# A nanobody on a copper chaperone: reading an interface mutation by mutation

## The starting design and how it sat

The target was the copper chaperone PCu(A)C from Paraglaciecola, in a sequence that may be one domain of the protein. Proteins of this family bind copper and pass it on to other proteins.

The target sequence: MLLTARAFIATTLILISNIALAELHITQAKIRLLPPSVPNTSAYFTIENNGENDVTLIGGKADIANKVELHNHIMSGDVMRMEQQSAVIIPAGKTITFAPGGLHMMIFGLKQPLKKEQIVSLALMTKDGQQIKFDAHVVSPNQHRHH

The binder was a nanobody, a single antibody domain that meets its target mainly through three loops, CDR1 to CDR3.

The starting binder sequence: EVQLVESGGGLVQPGGSLRLSCAASGRTFSINAMAWFRQAPGQEREFVAGIILIDGVRLYADSVRGRFTNSRDNSKNTLYLQMNSLRAEDTAVYYCAAVTRYSGYEVSRTSDFDYWGQGTLVTVSS

Predicted starting complex, target first:
């Protein structure tokens, strides 16, 4: 009786260790809609780390595409350098925004053209081997002012 | 590959305006950034304005900020440069350039651009 209860408790403790996946909250996720002939796009979102530990992002995934990478626009005056990021740290208790002109998710090799208002499942990959899945909305850029 | 053709250069008086166009053809879906550079006689090419196509971010050299505006018509694969309040020091050959890499480049560095147009002359003179 007591030995079987100890075995069940140990199994439960192993399952509890996986709950840490729920500590990042991702909101306002959008993917840019580009012309159908363009095989790549970008995603933007806000990441809130409500946990007690820093989370290190090392990449991403999307079923709709061949490859996902994390990139940054690094600005110094009128100089902008485009760099892939091997790691992005989301500090405990902080909010980090992926936005145009800064950090962004690059999505390469779209398997099919995207449609306006389509919902796409994306994932962020952590250094600890976790996947953080979230949905993003496909949005058109404002083209009225580009003439 | 990618071909770029500039147009719209000419003679204009100080304080005037001019609009340049850069028509892209070939594998235009592979272009990730476009920029305008200029070269005055006896000087090196210098950055004027750029656009990163994936997110629409625009950049300007300090010497033209507030006077020049770049924009792109994605449906026509054409980059524009609207030049207002022109000055004698804006006299140069203006070049359109493009890069097809996604990273490891600077938008203002001439050596990082793979494709160039032939240039269009802008003369600002009384």
């Amino acid at each position: 009786m007591l030995l079987t209860a100890r075995a069940f408790i140990a199994t439960t403790l192993i399952l509890i260790s996986n709950i840490a996946l729920a500590e990042l909250h991702i909101t306002q996720a959008k993917i840019r809609l580009l012309p159908p002939s363009v095989p790549n796009t970008s995603a933007y979102f806000t990441i809130e780390n409500n946990g007690e530990n820093d989370v290190t992002l090392i990449g991403g995934k999307a079923d709709i595409a061949n490859k996902v990478e994390l990139h940054n626009h690094i600005m110094s005056g009128d100089v902008m350098r485009m760099e892939q990021q091997s790691a992005v740290i989301i500090p405990a208790g902080k909010t980090i925004t992926f936005a145009p002109g800064g950090l962004h998710m690059m999505i390469f090799g779209l398997k099919q053209p995207l449609k306006k208002e389509q919902i796409v499942s994306l994932a962020l990959m952590t250094k600890d081997g976790q996947q953080i899945k979230f949905d993003a909305h496909v949005v058109s850029p404002n083209q009225h002012r580009h003439h | 590959e990618v071909q770029l053709v500039e147009s719209g250069g000419g003679l204009v008086q100080p304080g005037g305006s001019l609009r340049l166009s850069c028509a892209a053809s070939g594998r235009t879906f592979s272009i990730n950034a476009m920029a305008w550079f200029r070269q005055a006689p006896g000087q090196e090419r210098e950055f004027v304005a750029g656009i990163i196509l994936i997110d629409g971010v625009r950049l300007y050299a300090d010497s033209v900020r507030g006077r020049f505006t770049n924009s792109r018509d994605n449906s026509k694969n054409t980059l524009y440069l609207q030049m207002n309040s022109l000055r004698a020091e804006d006299t140069a050959v203006y070049y359109c350039a493009a890069v097809t890499r996604y990273s490891g480049y600077e938008v203002s560095r001439t050596s990082d651009f793979d494709y160039w147009g032939q240039g269009t002359l802008v003369t600002v003179s009384s």

Residue numbers simply count along each chain as shown. Nothing here was measured: the complexes are predicted structures, and the changes in binding come from a computer model that judged those interfaces.

The modelled nanobody lay against a surface rich in methionine and histidine. From its CDR3, G104 and Y105 paired backbone to backbone with the target's M82, and V107 did the same with the target's M80. Its CDR2 put I52, V57 and L59 against the target's methionines. Beside them, the binder's D55 reached the target's H73, R32, P100 and G101. At the edges, F29 in CDR1 rested on the target's P39, while D62 in the framework sat near the target's D78, two like charges close together. This was the first template, and each variant was compared with the best design so far.

## CDR3, the CDR2 tip and the CDR1 edge

The first variant carried one CDR3 mutation, E106T. The old glutamate lay against the target's V79 and R81. Due to E106T, the predicted interaction was essentially undisturbed, and the template stayed as it was. T106 hydrogen-bonded to the target's R81, and the binder's D112 formed a salt bridge with the same arginine. Perhaps these polar contacts made up for the lost packing and charge at 106.

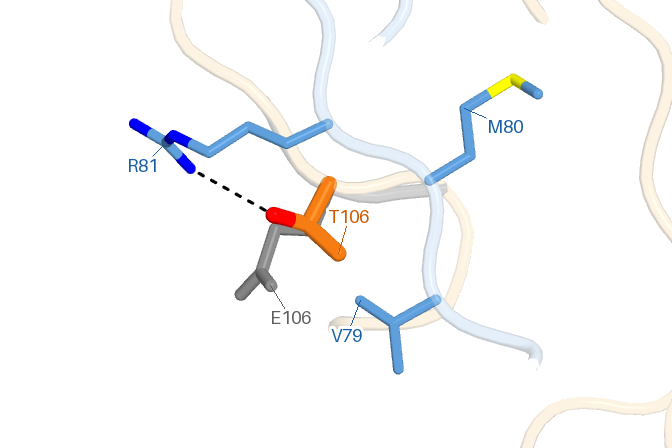
E106T, with the old side chain in gray, the new one in orange and the target's V79, M80 and R81 in blue. Throughout, dashed lines are the polar contacts of just the one model drawn; only those that persist from model to model count as bonds in the text.

Next came D55T/Y102N/D112S. D55 held the target's H73 and the backbone of G101, while Y102 hydrogen-bonded to the target's N40 and lay over M106 and F108. D112 had no steady partner. On this prediction, the three mutations together would make binding weaker, so the template was kept. T55 still bonded to H73 but lost R32, P100 and G101, and N102 kept only F108. Losing a negative charge beside a histidine may have contributed, though the variant cannot separate the three changes.

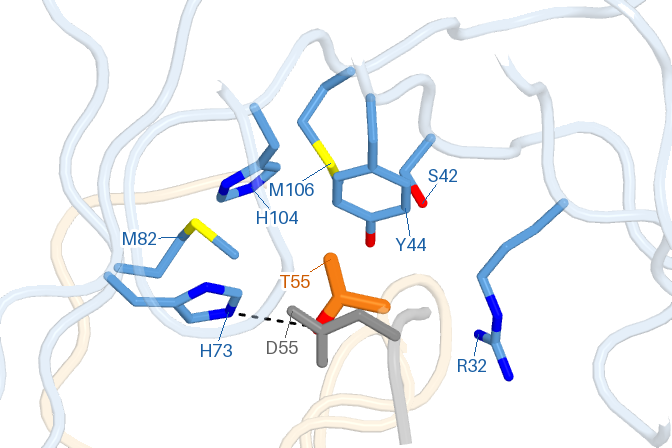
D55T beside the target's R32, S42, Y44, H73, M82, H104 and M106.

The following variant was G56S/S103K/E106Q. G56 hardly met the target, S103 touched the target's E83, and E106 lay along V79 and R81. The predicted binding outlook for this trio was negative, and it was set aside. Yet S56 gained a hydrogen bond to the target's R32, K103 reached H71 and Q84 as well as E83, and Q106 held the old contacts. The contacts do not explain the drop.

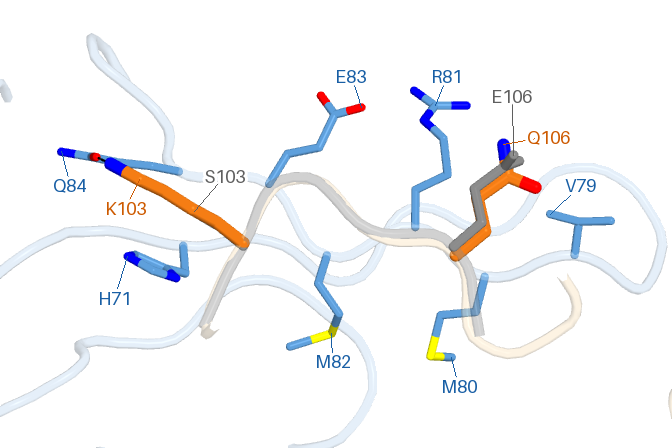
S103K and E106Q near the target's H71, V79, M80, R81, M82, E83 and Q84.

Then CDR1 was tested alone with F29V, which replaced the phenylalanine resting on the target's P39. In the model, the binder bearing F29V stuck to the target about as well as the template, which was not replaced. V29 touched the target's S37 instead of P39. One small edge contact replaced another, which may be why so little changed.

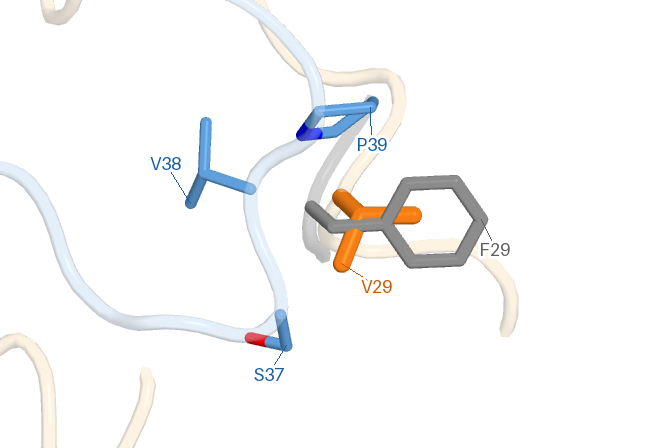
F29V at the target's S37, V38 and P39.

## The tip of CDR2 and its neighbors

The next variant, I54M/D55N/S108N, changed two adjacent CDR2 residues and one in CDR3. I54 nestled against the target's T41 and M106, and D55 made the polar contacts already described. S108 only grazed V79. According to the prediction, this variant bound the target far worse than the template, which stayed in place. The model could not place the new residues reliably, so there are no new contacts to interpret. N55 does lack the aspartate's charge, a plausible part of the loss, but the three mutations were not separated.

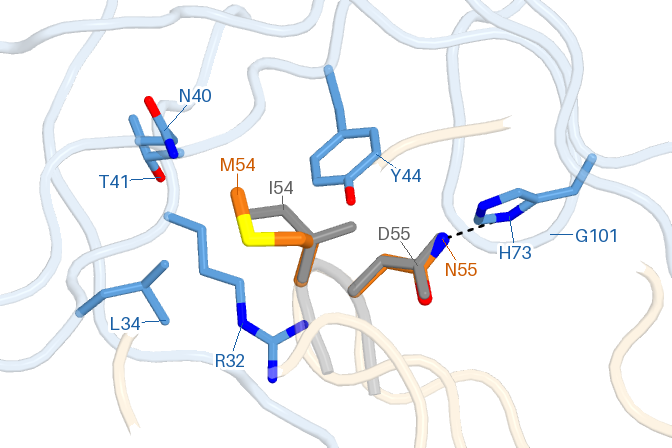
I54M and D55N around the target's R32, L34, N40, T41, Y44, H73 and G101.

D55E/R58T/E106T came next. It lengthened the acid at 55, removed an arginine that hardly reached the target's R145, and reused the threonine at 106. The predicted outcome was a less stable complex with the target, and the mutations were not carried forward. Even so, E55 hydrogen-bonded to the target's Y44, H73 and H104, while T106 kept V79 and bonded to R81. The longer acid thus gained partners in a variant that lost ground overall, and the contacts do not say why.

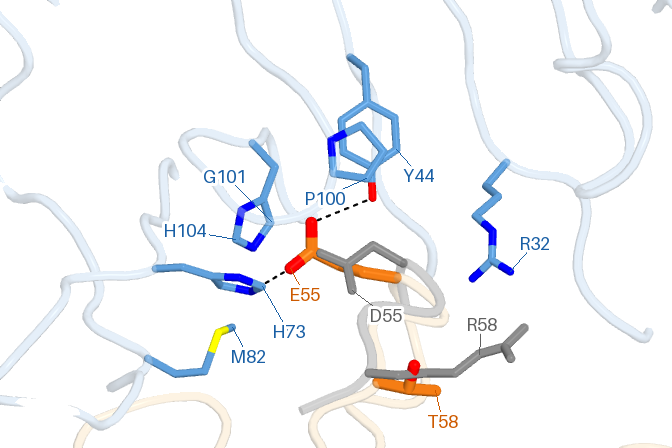
D55E and R58T beside the target's R32, Y44, H73, M82, P100, G101 and H104.

In I52F/D55L/V107F, all three new side chains were greasy. I52 had covered the target's H73, M80 and M82, D55 was the acid by H73, and V107 held M80 through its backbone. Due to these mutations, the predicted interaction was severely undermined, and the template remained. The new residues had no dependable placement. Trading the acid for leucine removed a charge from a polar neighborhood, which may have hurt, but the two phenylalanines could be equally to blame.

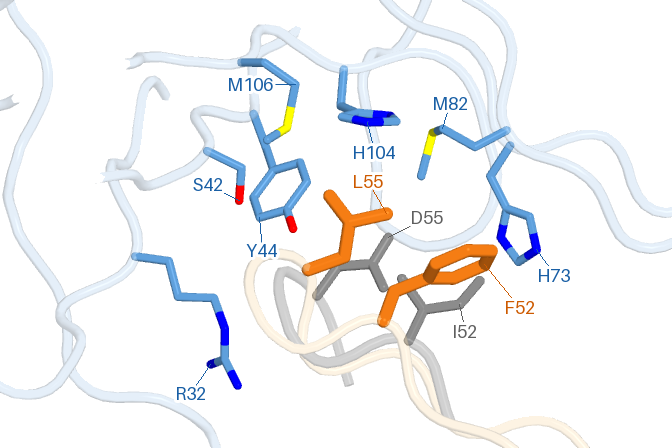
D55L and I52F near the target's R32, S42, Y44, H73, M82, H104 and M106.

## Position 107 and the middle of CDR3

V107L changed a single residue, the valine whose backbone paired with the target's M80. On this prediction, V107L would make binding stronger, and it became the new template. The backbone pairing survived. Elsewhere, the binder's S103 gained contact with the target's Q84, while L59 let go of M80. Since V107L stood alone, the gain belongs to it. Leucine is a slightly larger greasy side chain, which may suit a surface lined with methionine.

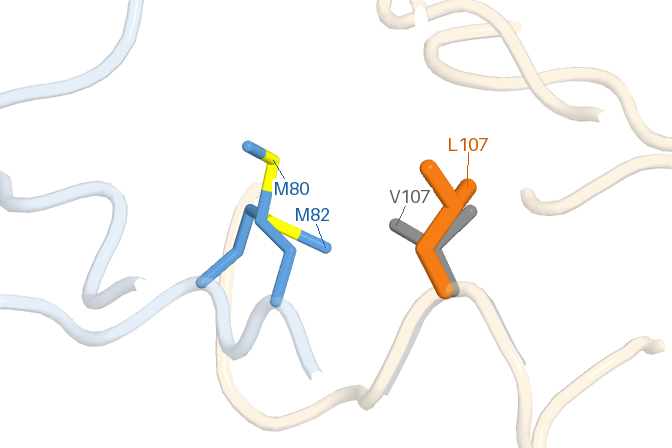
V107L at the target's M80 and M82.

On that template, the next variant was D55E/Y105M/S108G. D55 again held H73 and G101, Y105 paired with and covered the target's M82, and S108 hardly mattered. The predicted binding outlook was positive, and all three mutations entered the template. E55 hydrogen-bonded to the target's Y44 and H73 and lay against H104, giving up P100 and G101. M105 kept both of its contacts with M82, and G108 touched nothing steadily. A longer acid can reach further among polar partners, a reasonable guess at part of the gain, but none of the three was tested alone here.

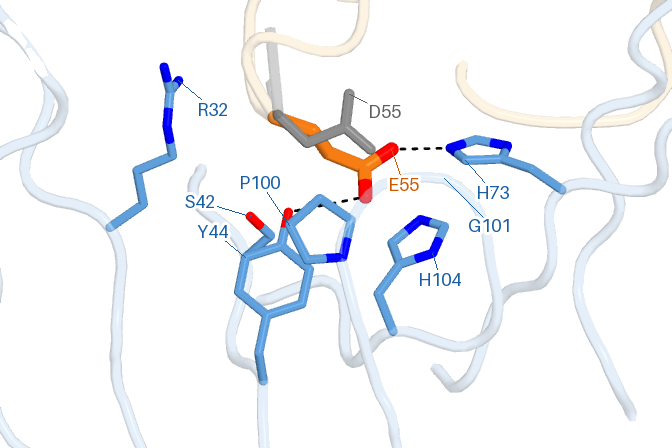
D55E beside the target's R32, S42, Y44, H73, P100, G101 and H104.

## Between the CDR2 tip and the CDR3 backbone

The variant L53Y/I54L/E55K rewrote the CDR2 tip. L53 and I54 both offered backbone hydrogen bonds to the target's R32, I54 also met L34 and T41, and E55 served Y44, H73 and H104. In the model, the binder bearing these mutations stuck to the target far worse than the template, which was retained. None of the three found a trustworthy position. K55 put a positive charge where an acid had been, close to R32, so repulsion is a fair suspicion, though not an isolated one.

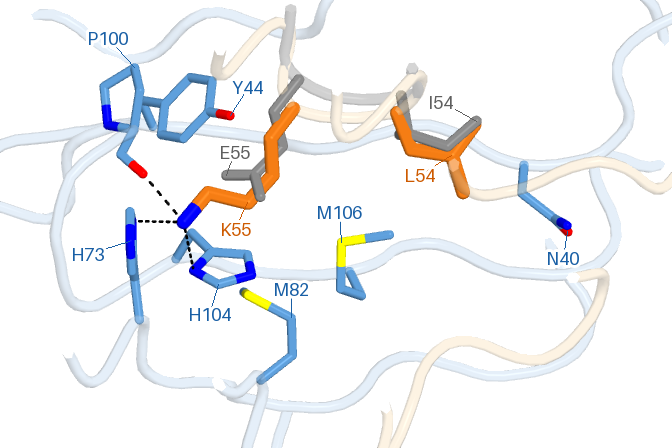
E55K and I54L around the target's N40, Y44, H73, M82, P100, H104 and M106.

M105Y/E106S/L107G worked along CDR3. It restored the tyrosine at 105, shortened the residue by V79 and R81, and stripped the side chain from 107. According to the prediction, this variant bound the target far worse than the template, and it was dropped. Y105 covered M80 as well as M82, and G107 kept its backbone bond to M80, but S106 only skimmed its neighbors. The loss of leucine's greasy bulk may have cost most, since the backbone pairing persisted, but the combination leaves this open.

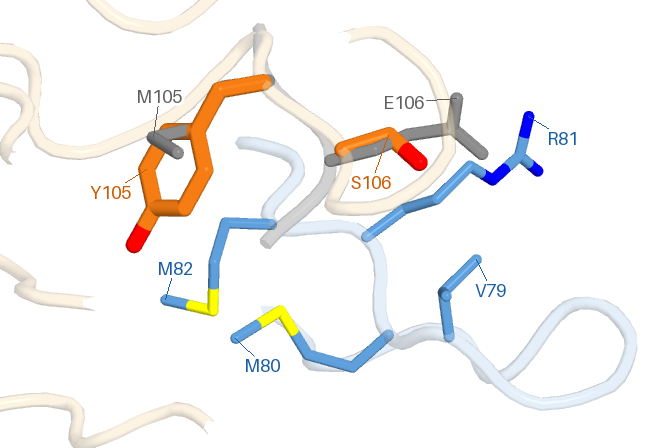
M105Y and E106S at the target's V79, M80, R81 and M82.

L53H/R58K/S103N followed. L53 bonded to the target's R32 through its backbone, R58 had no steady partner, and S103 touched E83 and Q84. The predicted outcome was a destabilized complex, so the template did not change. H53 kept the bond to R32, K58 found nothing, and N103 moved to H71 and the backbone of Q84. Elsewhere, the binder's Y102 lost its hydrogen bond to the target's N40, and I52 lost H73, while I54 and V57 gained methionine contacts. This mixed exchange offers no clear reason for the result.

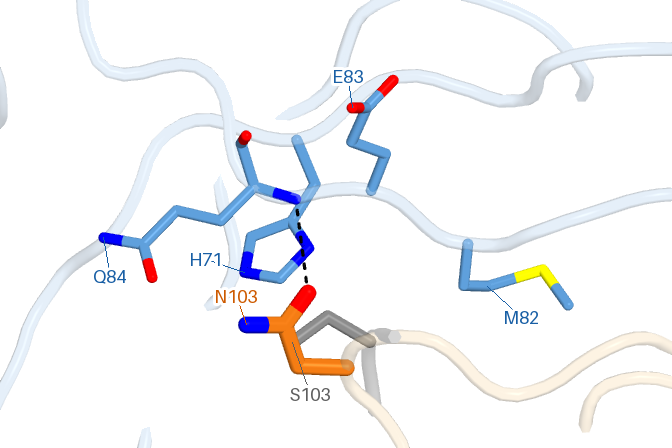
S103N near the target's H71, M82, E83 and Q84.

In E55W/G104D/L107I, the acid among the target's histidines, the glycine paired with M82 and the leucine paired with M80 all changed. Due to these mutations, the predicted interaction was badly undermined, and nothing was carried forward. The model gave no reliable placement for the new residues. Tryptophan cannot replace the acid's charge, which may be one cause, but D104 and I107 remain possible culprits too.

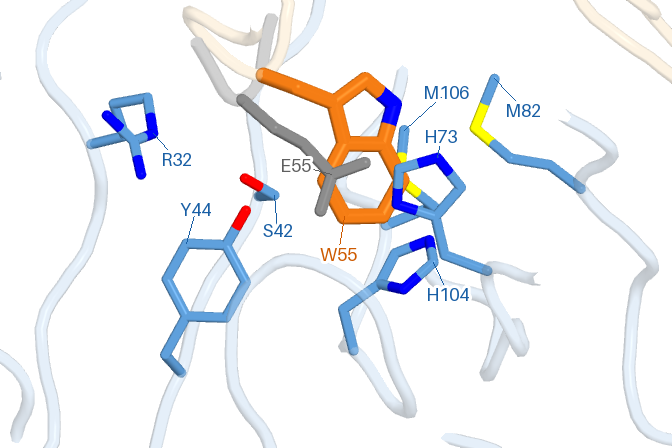
E55W beside the target's R32, S42, Y44, H73, M82, H104 and M106.

## From CDR1 back to the center

N32Y, a lone CDR1 mutation, replaced an asparagine that only brushed the target's M82. On this prediction, N32Y would make binding weaker, and the template stood. Y32 actually lay against M82, and the binder's I54 picked up the target's N40 and M106. More contact went with a poorer prediction, and nothing in the contacts accounts for it.

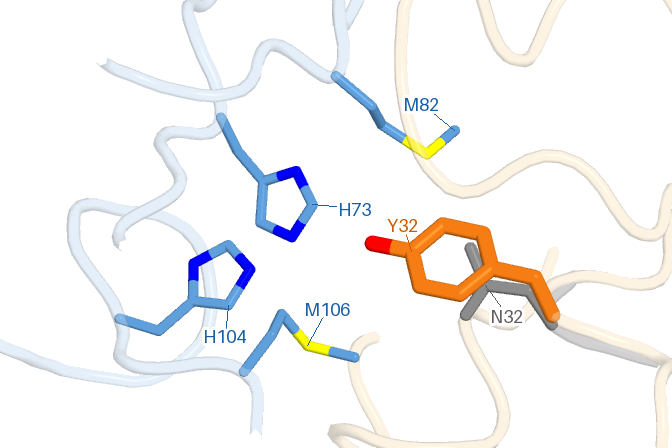
N32Y near the target's H73, M82, H104 and M106.

I52T/Y102T/E106T placed three threonines at once. I52 covered H73, M80 and M82; Y102 hydrogen-bonded to N40 and, through its backbone, to H71, and lay over M106 and F108; E106 sat by V79 and R81. The predicted binding outlook was positive, and the trio joined the template. T52 kept H73 and M82, T102 kept M106 and F108, and T106 kept both of its neighbors. The binder's I54 also gained N40 and M106. Threonine is small and polar but has a methyl group, which may let it hold such mixed surroundings. The credit belongs to the set.

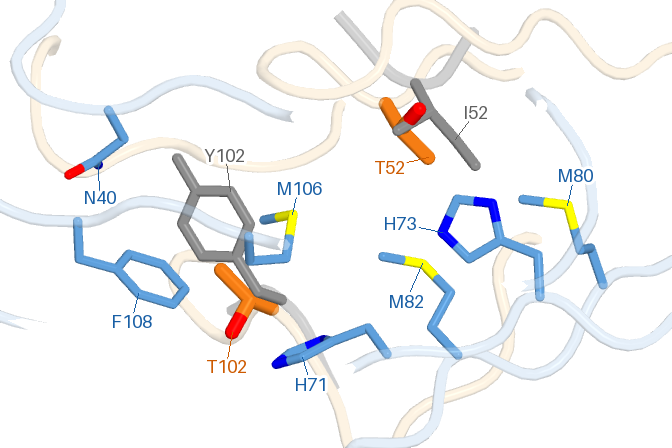
Y102T and I52T around the target's N40, H71, H73, M80, M82, M106 and F108.

T52G/T102F/M105F then altered two of the new threonines and the methionine at 105. In the model, the binder bearing these mutations stuck to the target less well than the template, which was kept. G52 had no steady contact, F102 held only F108, and F105 kept both contacts with M82. The binder's E55 also lost its hydrogen bond to H73. Glycine has no side chain with which to cover H73 and M82, a likely contributor, though the two phenylalanines came with it.

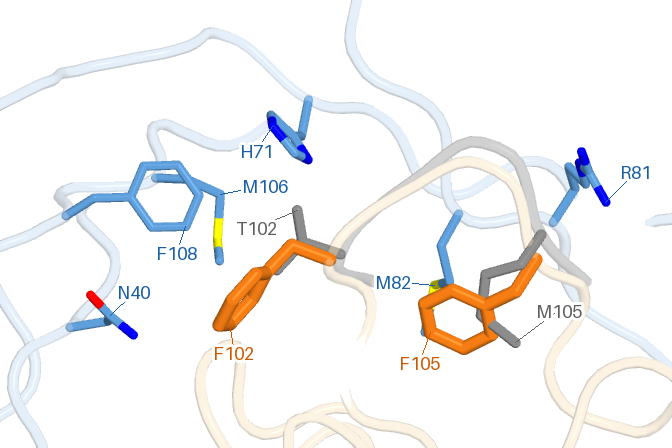
T102F and M105F at the target's N40, H71, R81, M82, M106 and F108.

E55R/G104N/L107Y returned to three positions already seen. E55 bonded to H73 and H104, G104 paired with M82, and L107 paired with and covered M80. According to the prediction, this variant bound the target far worse than the template, which stood unchanged. R55 bonded to H71 and H104, N104 kept its backbone pairing, and Y107 kept its own but leaned on M82 instead of M80. As with lysine, a positive charge replaced the acid, which may have hurt, but the three effects cannot be separated.

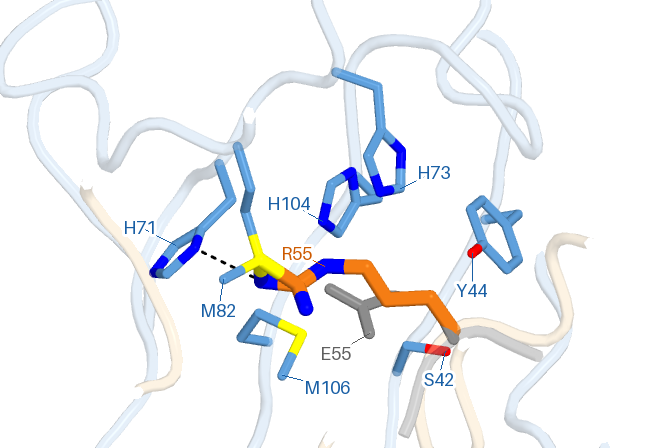
E55R beside the target's S42, Y44, H71, H73, M82, H104 and M106.

## The design that came out ahead

The best design was therefore the template from the three-threonine variant. It differed from the start by I52T, D55E, Y102T, Y105M, E106T, V107L and S108G, and was predicted to bind far better than the starting design.

The final binder sequence: EVQLVESGGGLVQPGGSLRLSCAASGRTFSINAMAWFRQAPGQEREFVAGITLIEGVRLYADSVRGRFTNSRDNSKNTLYLQMNSLRAEDTAVYYCAAVTRTSGMTLGRTSDFDYWGQGTLVTVSS

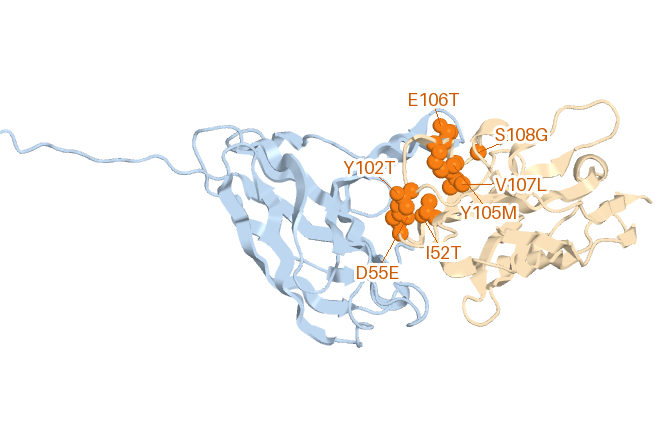
The whole final complex, with the target in pale blue, the binder in pale orange and the side chains that differ from the start as orange spheres.

## What this target wants from a binder

The predictions favor a CDR3 that pairs its backbone with the target's M80 and M82. At 107, leucine is the clearest lesson, because it improved on valine by itself; phenylalanine, glycine, isoleucine and tyrosine appeared only in variants that fell far behind, always with other changes. G104 is best left alone, since aspartate and asparagine there both belonged to poor combinations. Methionine at 105 suits M82, though its benefit was never isolated.

At 55, the predictions favor an acid among the target's H73, H104 and Y44. Glutamate is in the best design, but it also appeared in one losing set, so it is no guarantee. Every uncharged or positive replacement came in a weaker variant, and lysine and arginine look especially risky.

Threonine serves well at 52 and 102 as part of a set, where it keeps contact with H73 and M82, and with M106 and F108. At 106 it was neutral alone and compatible with the best design. I54 is worth keeping, as both replacements came in variants that failed badly. At the CDR1 edge, F29 tolerated valine, whereas N32 should not become tyrosine.

The wider caution is that extra contacts did not reliably bring better predicted binding. Here, the predictions favor keeping the backbone pairing, the acid and a modest greasy residue at 107 over simply adding bulk.